# Fitting an antibody to an HPr family phosphocarrier protein

This site on an HPr family phosphocarrier protein from Eubacteriales mixes exposed isoleucine, methionine and phenylalanine with charged residues and polar loops. An antibody must cover the greasy surface while leaving the neighboring polar groups with partners or access to water. All structures and outcomes here are computed, and no affinity has been measured.

Target sequence: MVTRRIRLETINDVKSFNTKAIHCPYELDLVSGRYKIDGKSIMGIFSLDLSQPIELHLYCEENDPVVKEFDEFAV

Starting antibody Fv: VH: EVKLLESGPGLVAPSESLSITCTISGFSLTNPIISWIRQPPGKGLEWLGVIFRNDETAFNSLFKSRLSITRDNSKSQVFLEMDSLQTDDTAMYYCAKTVGEEGIAYWGQGTSVTVSS VL: EIVMTQSPKFMSTSIGDRVNITCKATQNINKYLTWYQQKPGQSPQALIFLATNRFTGVPARFTGSGSGTDFTLTINNVKSEDLADYFCLQYFDLPLTFGSGTKLEIK

Predicted structure:
Amino acid sequence: MVTRRIRLETINDVKSFNTKAIHCPYELDLVSGRYKIDGKSIMGIFSLDLSQPIELHLYCEENDPVVKEFDEFAV
Amino acid sequence: EVKLLESGPGLVAPSESLSITCTISGFSLTNPIISWIRQPPGKGLEWLGVIFRNDETAFNSLFKSRLSITRDNSKSQVFLEMDSLQTDDTAMYYCAKTVGEEGIAYWGQGTSVTVSS
Amino acid sequence: EIVMTQSPKFMSTSIGDRVNITCKATQNINKYLTWYQQKPGQSPQALIFLATNRFTGVPARFTGSGSGTDFTLTINNVKSEDLADYFCLQYFDLPLTFGSGTKLEIK
């Protein structure tokens, strides 16, 4: 499992992230405090407090090339 | 305890506009996600749209051109506006708090809207 | 748009029976499904969220099961107060979509 700290500030950030997430071959979660949601669910993403950075949990190997697809959201 | 109360006009003439107010208590409006749902008499539930925490909105495509959802945080109120009503817009209209883990979790009692000449 | 196919449309049952109501999604919605009860003349009340979790105050005879595309609401030991319409909702993706409903009648 790979973890990254990310920020999704606008609806366009959420849509861009979600587009990459639904094409990702691995499960991935977004975590904010005690809340953990499926990052492929756009409704789940909007339910989080997006005013703060959130944690991406990507269920793949650290060296998987897919990890770089999410670098644009990293903080 | 979260409570939602819809307030609307009751009767609307065809081609006129509808305005419904959702008043929320027992919770801060700065964070709530509010959906609007309607139920025509004897029929199922239709999701109309939602206002997110950041005041962005999304709408059911069937109604998108006729709907507006706005919020006034100082009054703990969310507003539904619908234009160009027809008789088949007759329904019970609900506002409801949406929670990411729970879906549409807390429903208001609804307000009846009849569209009749 | 994710379509929720709910069955049966109508069910007539006796007090003490077990009832199963199903919803099938046209695509994987993970566990993002909520079940509702709507008694005559009332607004919907949430029963089960995340497919399996009861809301506070919901009797244990209501259970939810399933994930992915196939979901079931089970009512064990049906009581007279269970006379209602039952709906599912998917909240995985927009637009939010409801099942068409199941009317439960008590003989």

Numbering runs sequentially along each chain. Antibody positions are labelled VH or VL, and unlabelled residues belong to the target.

At the start, VH F52 lies against M43 and F46, VH E56 meets I11, and VL N30 and VL Y32 hydrogen-bond to D38. Each mutant is made from the best design so far and compared with it.

## CDR-H2 and the VL loops

The swap VH D55N leaves predicted binding about the same. Neither the acid nor its neutral amide holds a steady target contact, which may explain why the charge matters little. VH I33 loses its contact with S47, and the starting design stays.

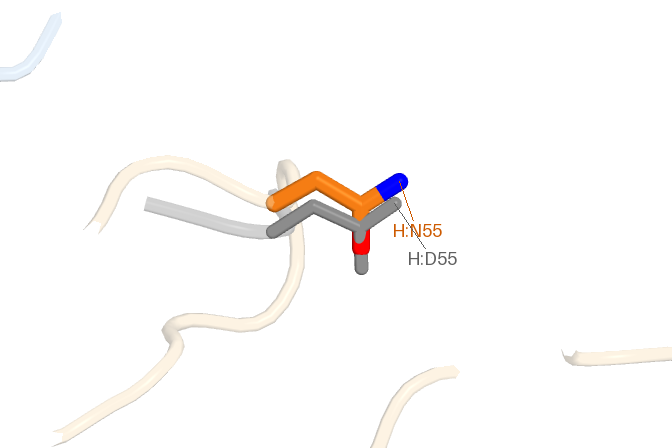
VH D55N, with no target residue near enough to draw; close-ups show old side chains in gray, new ones in orange and target residues in blue. Throughout, dashed lines are the polar contacts of just the one model drawn; the text goes by what most predictions agree on, which may be fewer bonds.

For VL Y91I, the predicted effect is neutral. The tyrosine only grazes S41 and M43, and isoleucine grazes M43 alone, while VH F52 picks up I11. The ring seems to contribute little in this pose, and the swap is not kept.

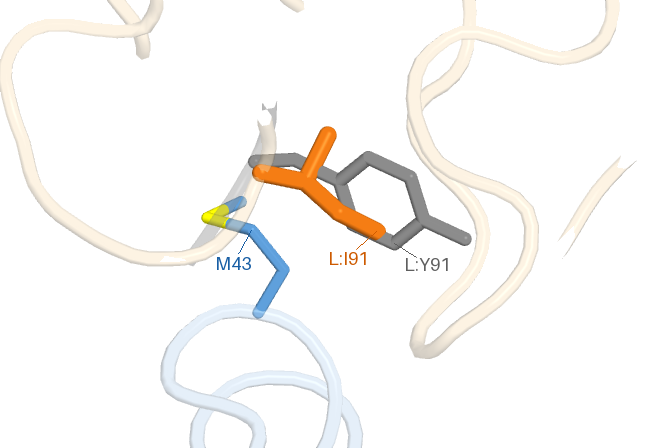
VL Y91I beside target M43, with the old antibody overlaid on the new pose.

VH F52L + VL N30L is predicted to strengthen binding. At VH 52, leucine keeps F46 but trades M43 for I11. At VL 30, leucine gives up the hydrogen bond to D38 and merely brushes K40.

The pose shifts: VL Y32 leaves D38 and VL F92 leaves K40, while VH I33 reaches F46 and VH E56 gains contact with T10 and a hydrogen bond to the I11 backbone. A closer fit of VH around I11 and F46 may outweigh the lost contacts, though neither swap can be credited alone. Both enter the best design so far.

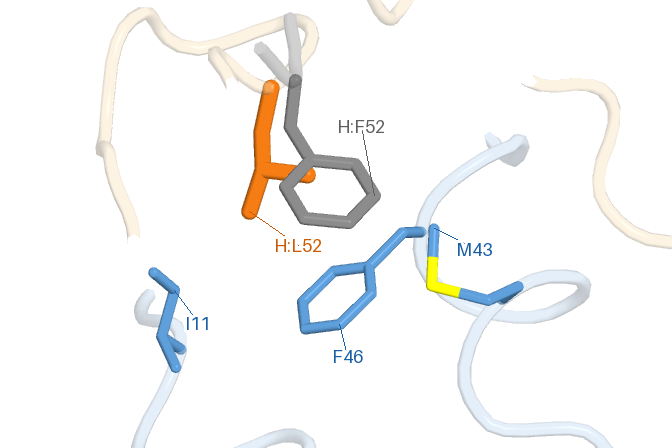
VH F52L with target I11, M43 and F46.

With VH L52I + VL D93M, predicted binding is essentially unchanged. Isoleucine, which branches closer to the backbone, holds F46 but loses I11. Methionine reaches I22, whereas the aspartate only skimmed I42. Elsewhere, VH A58 replaces VH E56 against I11, VL contacts with D38 and K40 return, and VH R53 loses its packing against S47. These changes may cancel out, and the pair is set aside.

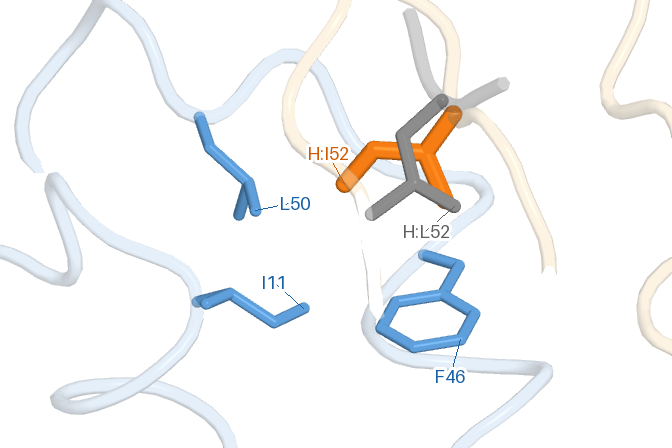
VH L52I with target I11, F46 and L50.

## CDR-H3 beside G44 and S47

VH G100D brings a large predicted loss. The glycine backbone hydrogen-bonds to S47, whereas aspartate lacks that bond and makes only glancing contacts with I37, S41, M43, G44 and S47. A side chain probably hinders the loop's close approach, and a charge is poorly suited to such largely nonpolar company.

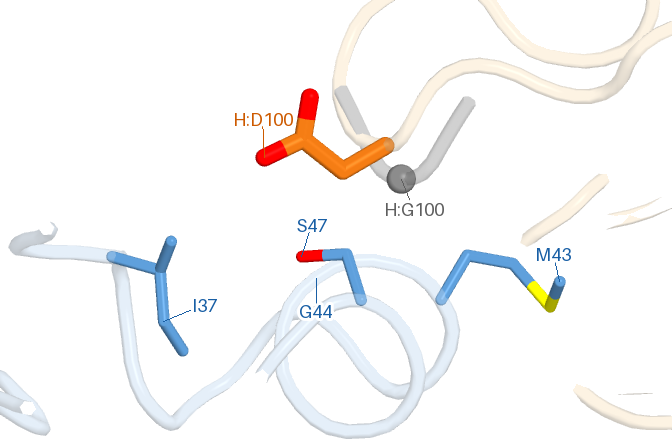
VH G100D among target I37, M43, G44 and S47.

VH N54F + VH G100S is predicted to weaken binding. Phenylalanine exchanges the asparagine's hydrogen bond to the E9 backbone for packing against D49. Serine rests on G44 without the glycine's bond to S47. The added packing, including VH I33 against M43, apparently fails to repay the lost bonds, but the blame cannot be divided between the swaps.

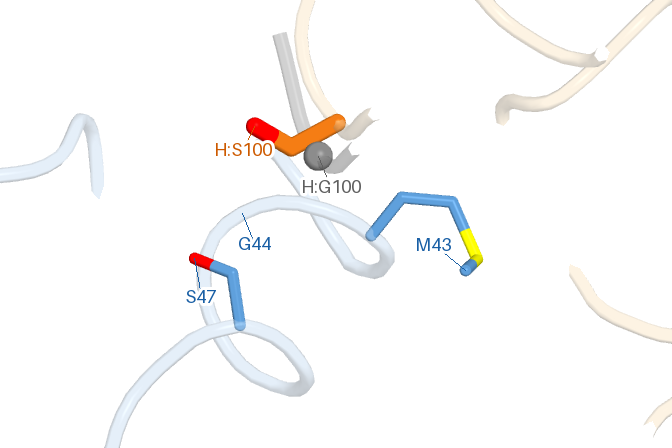
VH G100S beside target M43, G44 and S47.

The predicted effect of VH G100P is negative. Proline contacts G44 and S47, yet the backbone bond to S47 disappears again. VH R53 also loses its packing there, although the VL L94 backbone gains a bond to K15. Acidic, small polar and cyclic replacements all forfeit the same bond, suggesting that glycine's compactness and flexibility are what suit this spot. VH G100 stays.

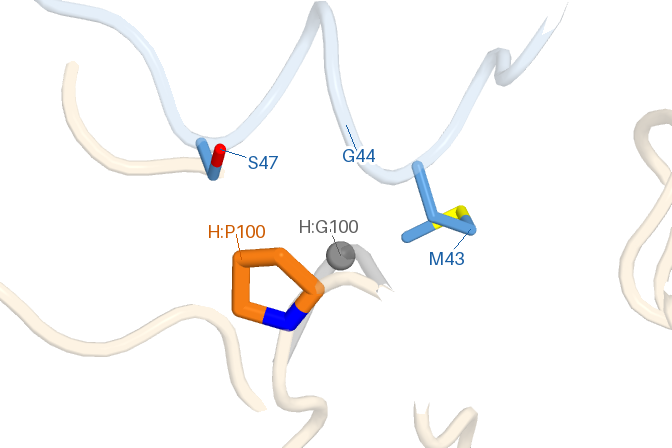
VH G100P beside target M43, G44 and S47.

## CDR-L3 and CDR-L2

VL L96Q yields a predicted gain. Leucine and glutamine both make only marginal contact with M43, so the local contacts do not explain it. The differences appear in VH, where VH I33 now meets M43 and VH R53 hydrogen-bonds to the L48 backbone. Since VL 96 typically lies near the junction of the two domains, glutamine may adjust how the loops sit. The swap is carried forward.

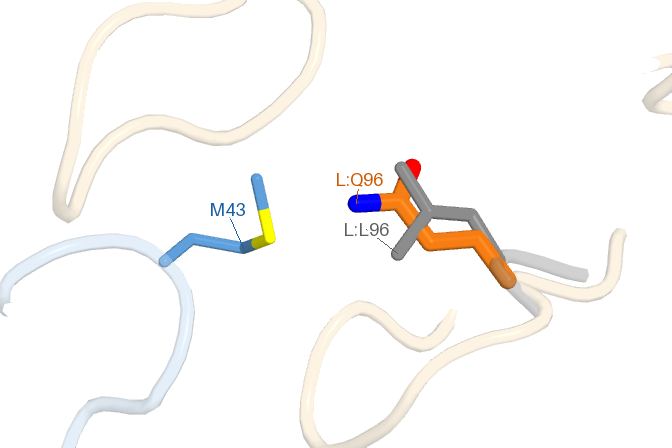
VL L96Q next to target M43.

VL L94W is predicted to diminish binding sharply. In the best design so far, the leucine lies against M43 and F46 while its backbone bonds to K15. Tryptophan retains the nonpolar contacts but loses that bond. VH I33 also leaves M43, and VH N54 loses its bond to E9. The large ring plausibly props the interface apart, so leucine stays.

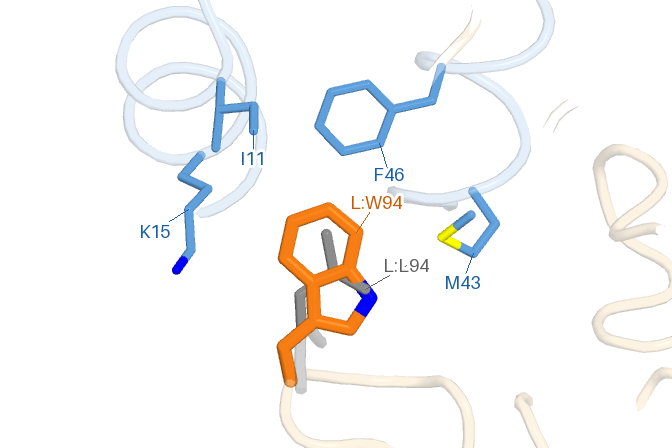
VL L94W with target I11, K15, M43 and F46.

VL T52S makes no appreciable difference to predicted binding. Neither residue has a lasting contact with the target, so removing a methyl group presumably has little to disturb. Threonine is retained.

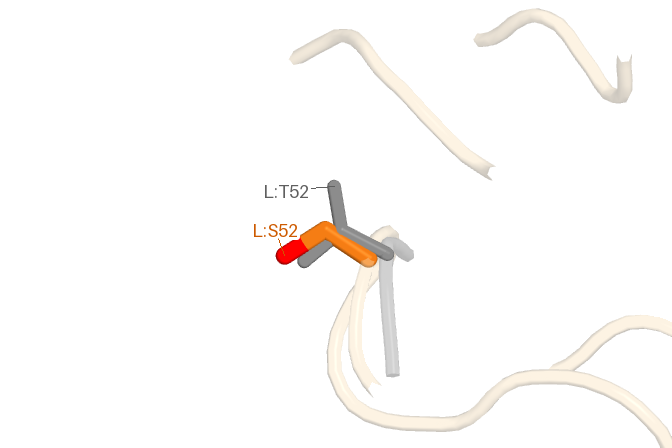
VL T52S, with no target residue close enough to draw.

## CDR-H2, CDR-L3 and CDR-L1

For VH R53H, the predicted effect is strongly negative. Arginine lies along S47 and hydrogen-bonds to the backbones of S47 and L48. Its long side chain carries several donors well suited to exposed carbonyls, and the shorter histidine probably cannot reproduce that reach. The mutant has no reliable modelled placement, so its contacts are unknown, and it is dropped.

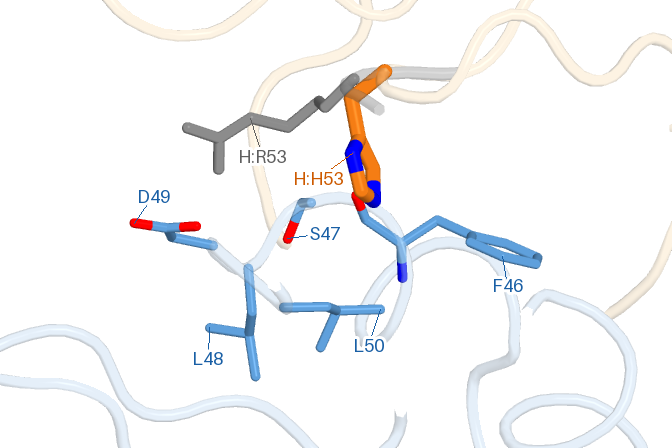
VH R53H near target F46, S47, L48, D49 and L50.

A large predicted loss follows VH L52A + VL L94I. The two leucines share F46, with VH L52 also covering I11 and VL L94 covering M43. Alanine removes nonpolar bulk, while isoleucine moves a branch toward the backbone that bonded to K15. Either could spoil the fit, but the swaps are not separated and the mutant's pose is too uncertain to interpret. Both leucines remain.

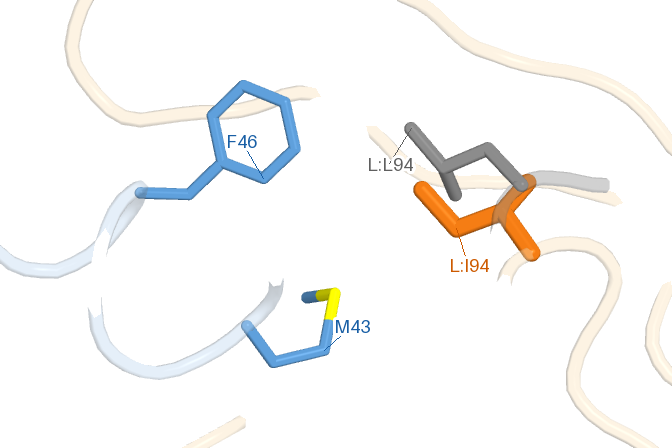
VL L94I near target M43 and F46.

VH E56S is predicted to weaken binding greatly. Glutamate rests against T10 and I11 and hydrogen-bonds to the I11 backbone. Serine is polar too, but likely too short to do both jobs. No dependable pose emerges to check this, and the swap is discarded.

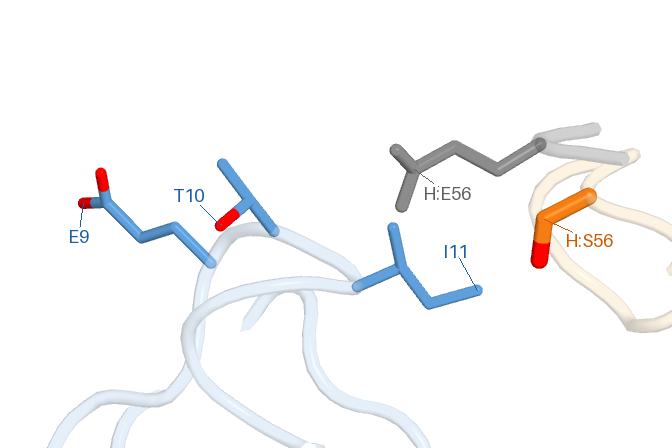
VH E56S near target E9, T10 and I11.

VL L30N + VL Y32I produces a steep predicted loss. Beforehand, the leucine only brushes I22 and K40, while the tyrosine lies against K40 and S41. The mutant cannot be placed with confidence. Losing the broad ring is a plausible cause, but restoring the original asparagine might also matter in the shifted pose. Neither swap is kept.

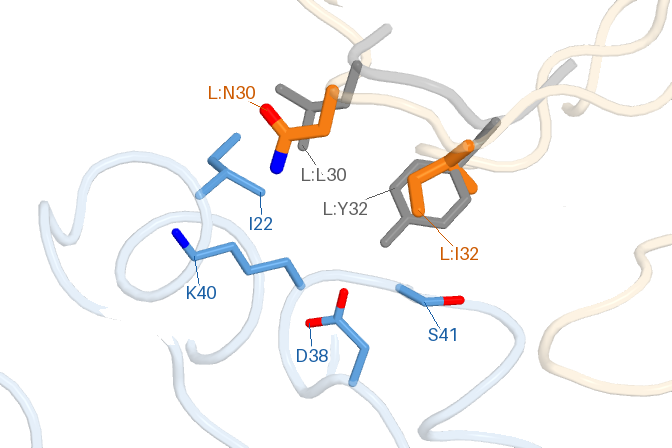
VL L30N + VL Y32I near target I22, D38, K40 and S41.

VH E56L is predicted to diminish binding substantially. Leucine preserves the packing against T10 and I11, but its side chain cannot hydrogen-bond. The bond to I11 goes, along with those from VH N54 to E9 and from VH R53 to L48, and VH R53 no longer rests against S47. Taken with the serine mutant, this suggests that the position needs both length and a polar tip. Glutamate stays.

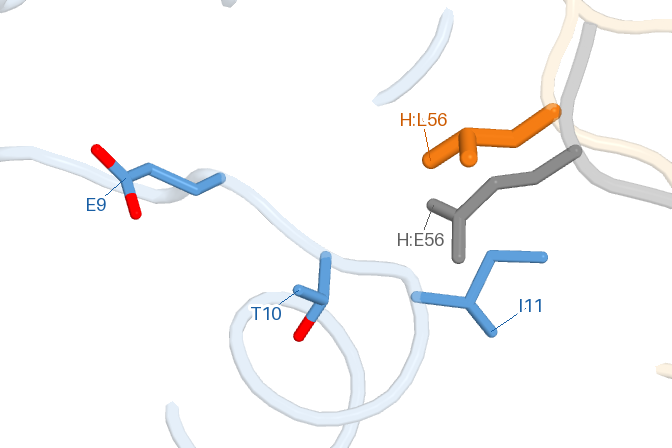
VH E56L near target E9, T10 and I11.

## The CDR-L3 backbone

VL P95S is predicted to boost binding. Neither residue makes steady contact with the target, but neighboring VL L94 now reaches I11, and VH E101 gains a hydrogen bond to the D38 backbone. VH I33 loses M43. Removing proline's constraint may let the loop settle differently, an indirect effect that the contacts cannot prove. Serine is kept.

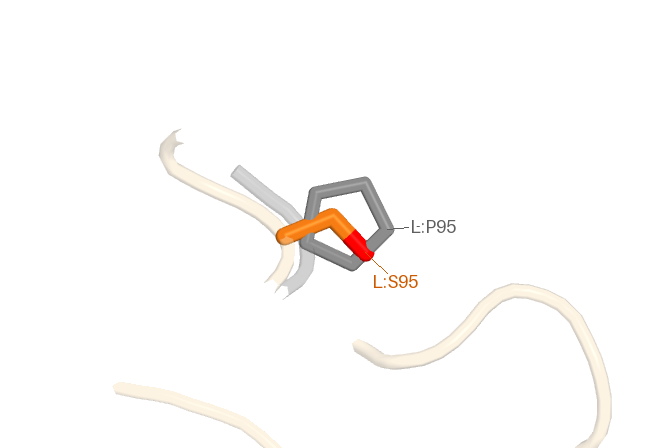
VL P95S, with no target residue within drawing distance.

## The whole interface

The best design overall carries VH F52L + VL N30L + VL P95S + VL L96Q. It has a confidently modelled interface and a large predicted gain over the start.

Final antibody Fv: VH: EVKLLESGPGLVAPSESLSITCTISGFSLTNPIISWIRQPPGKGLEWLGVILRNDETAFNSLFKSRLSITRDNSKSQVFLEMDSLQTDDTAMYYCAKTVGEEGIAYWGQGTSVTVSS VL: EIVMTQSPKFMSTSIGDRVNITCKATQNILKYLTWYQQKPGQSPQALIFLATNRFTGVPARFTGSGSGTDFTLTINNVKSEDLADYFCLQYFDLSQTFGSGTKLEIK

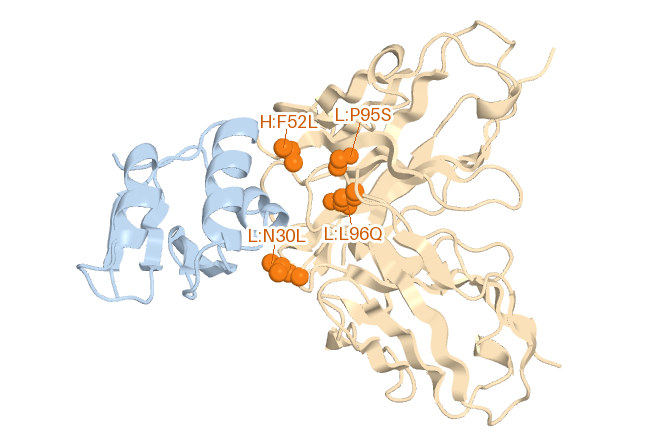
The final complex, with the target in pale blue, the antibody in pale orange and side chains that differ from the start as orange spheres.

## What this target wants

The predictions favor moderately sized aliphatic side chains over I11 and F46, supplied by VH L52 and VL L94, with VH I33 alongside F46. VH T98 and VL Y91 cover M43. Toward the other edge, VL L30 and VL F92 meet I22, and the ring of VL Y32 lies across K40 and S41.

Around this patch, they favor polar groups that reach the target's backbone: VH R53 for S47 and L48, VH N54 for E9, and VH E56 for I11. VH E101 also bonds to the D38 backbone, though its closeness to that residue's negative charge is a possible liability. Glycine is preferred at VH 100, while serine at VL 95 and glutamine at VL 96 appear to help indirectly.

The predictions argue against adding a side chain at VH 100, putting tryptophan's bulk at VL 94, shortening VH R53 or VH E56, and trading a hydrogen bond to the target's backbone for nonpolar packing alone.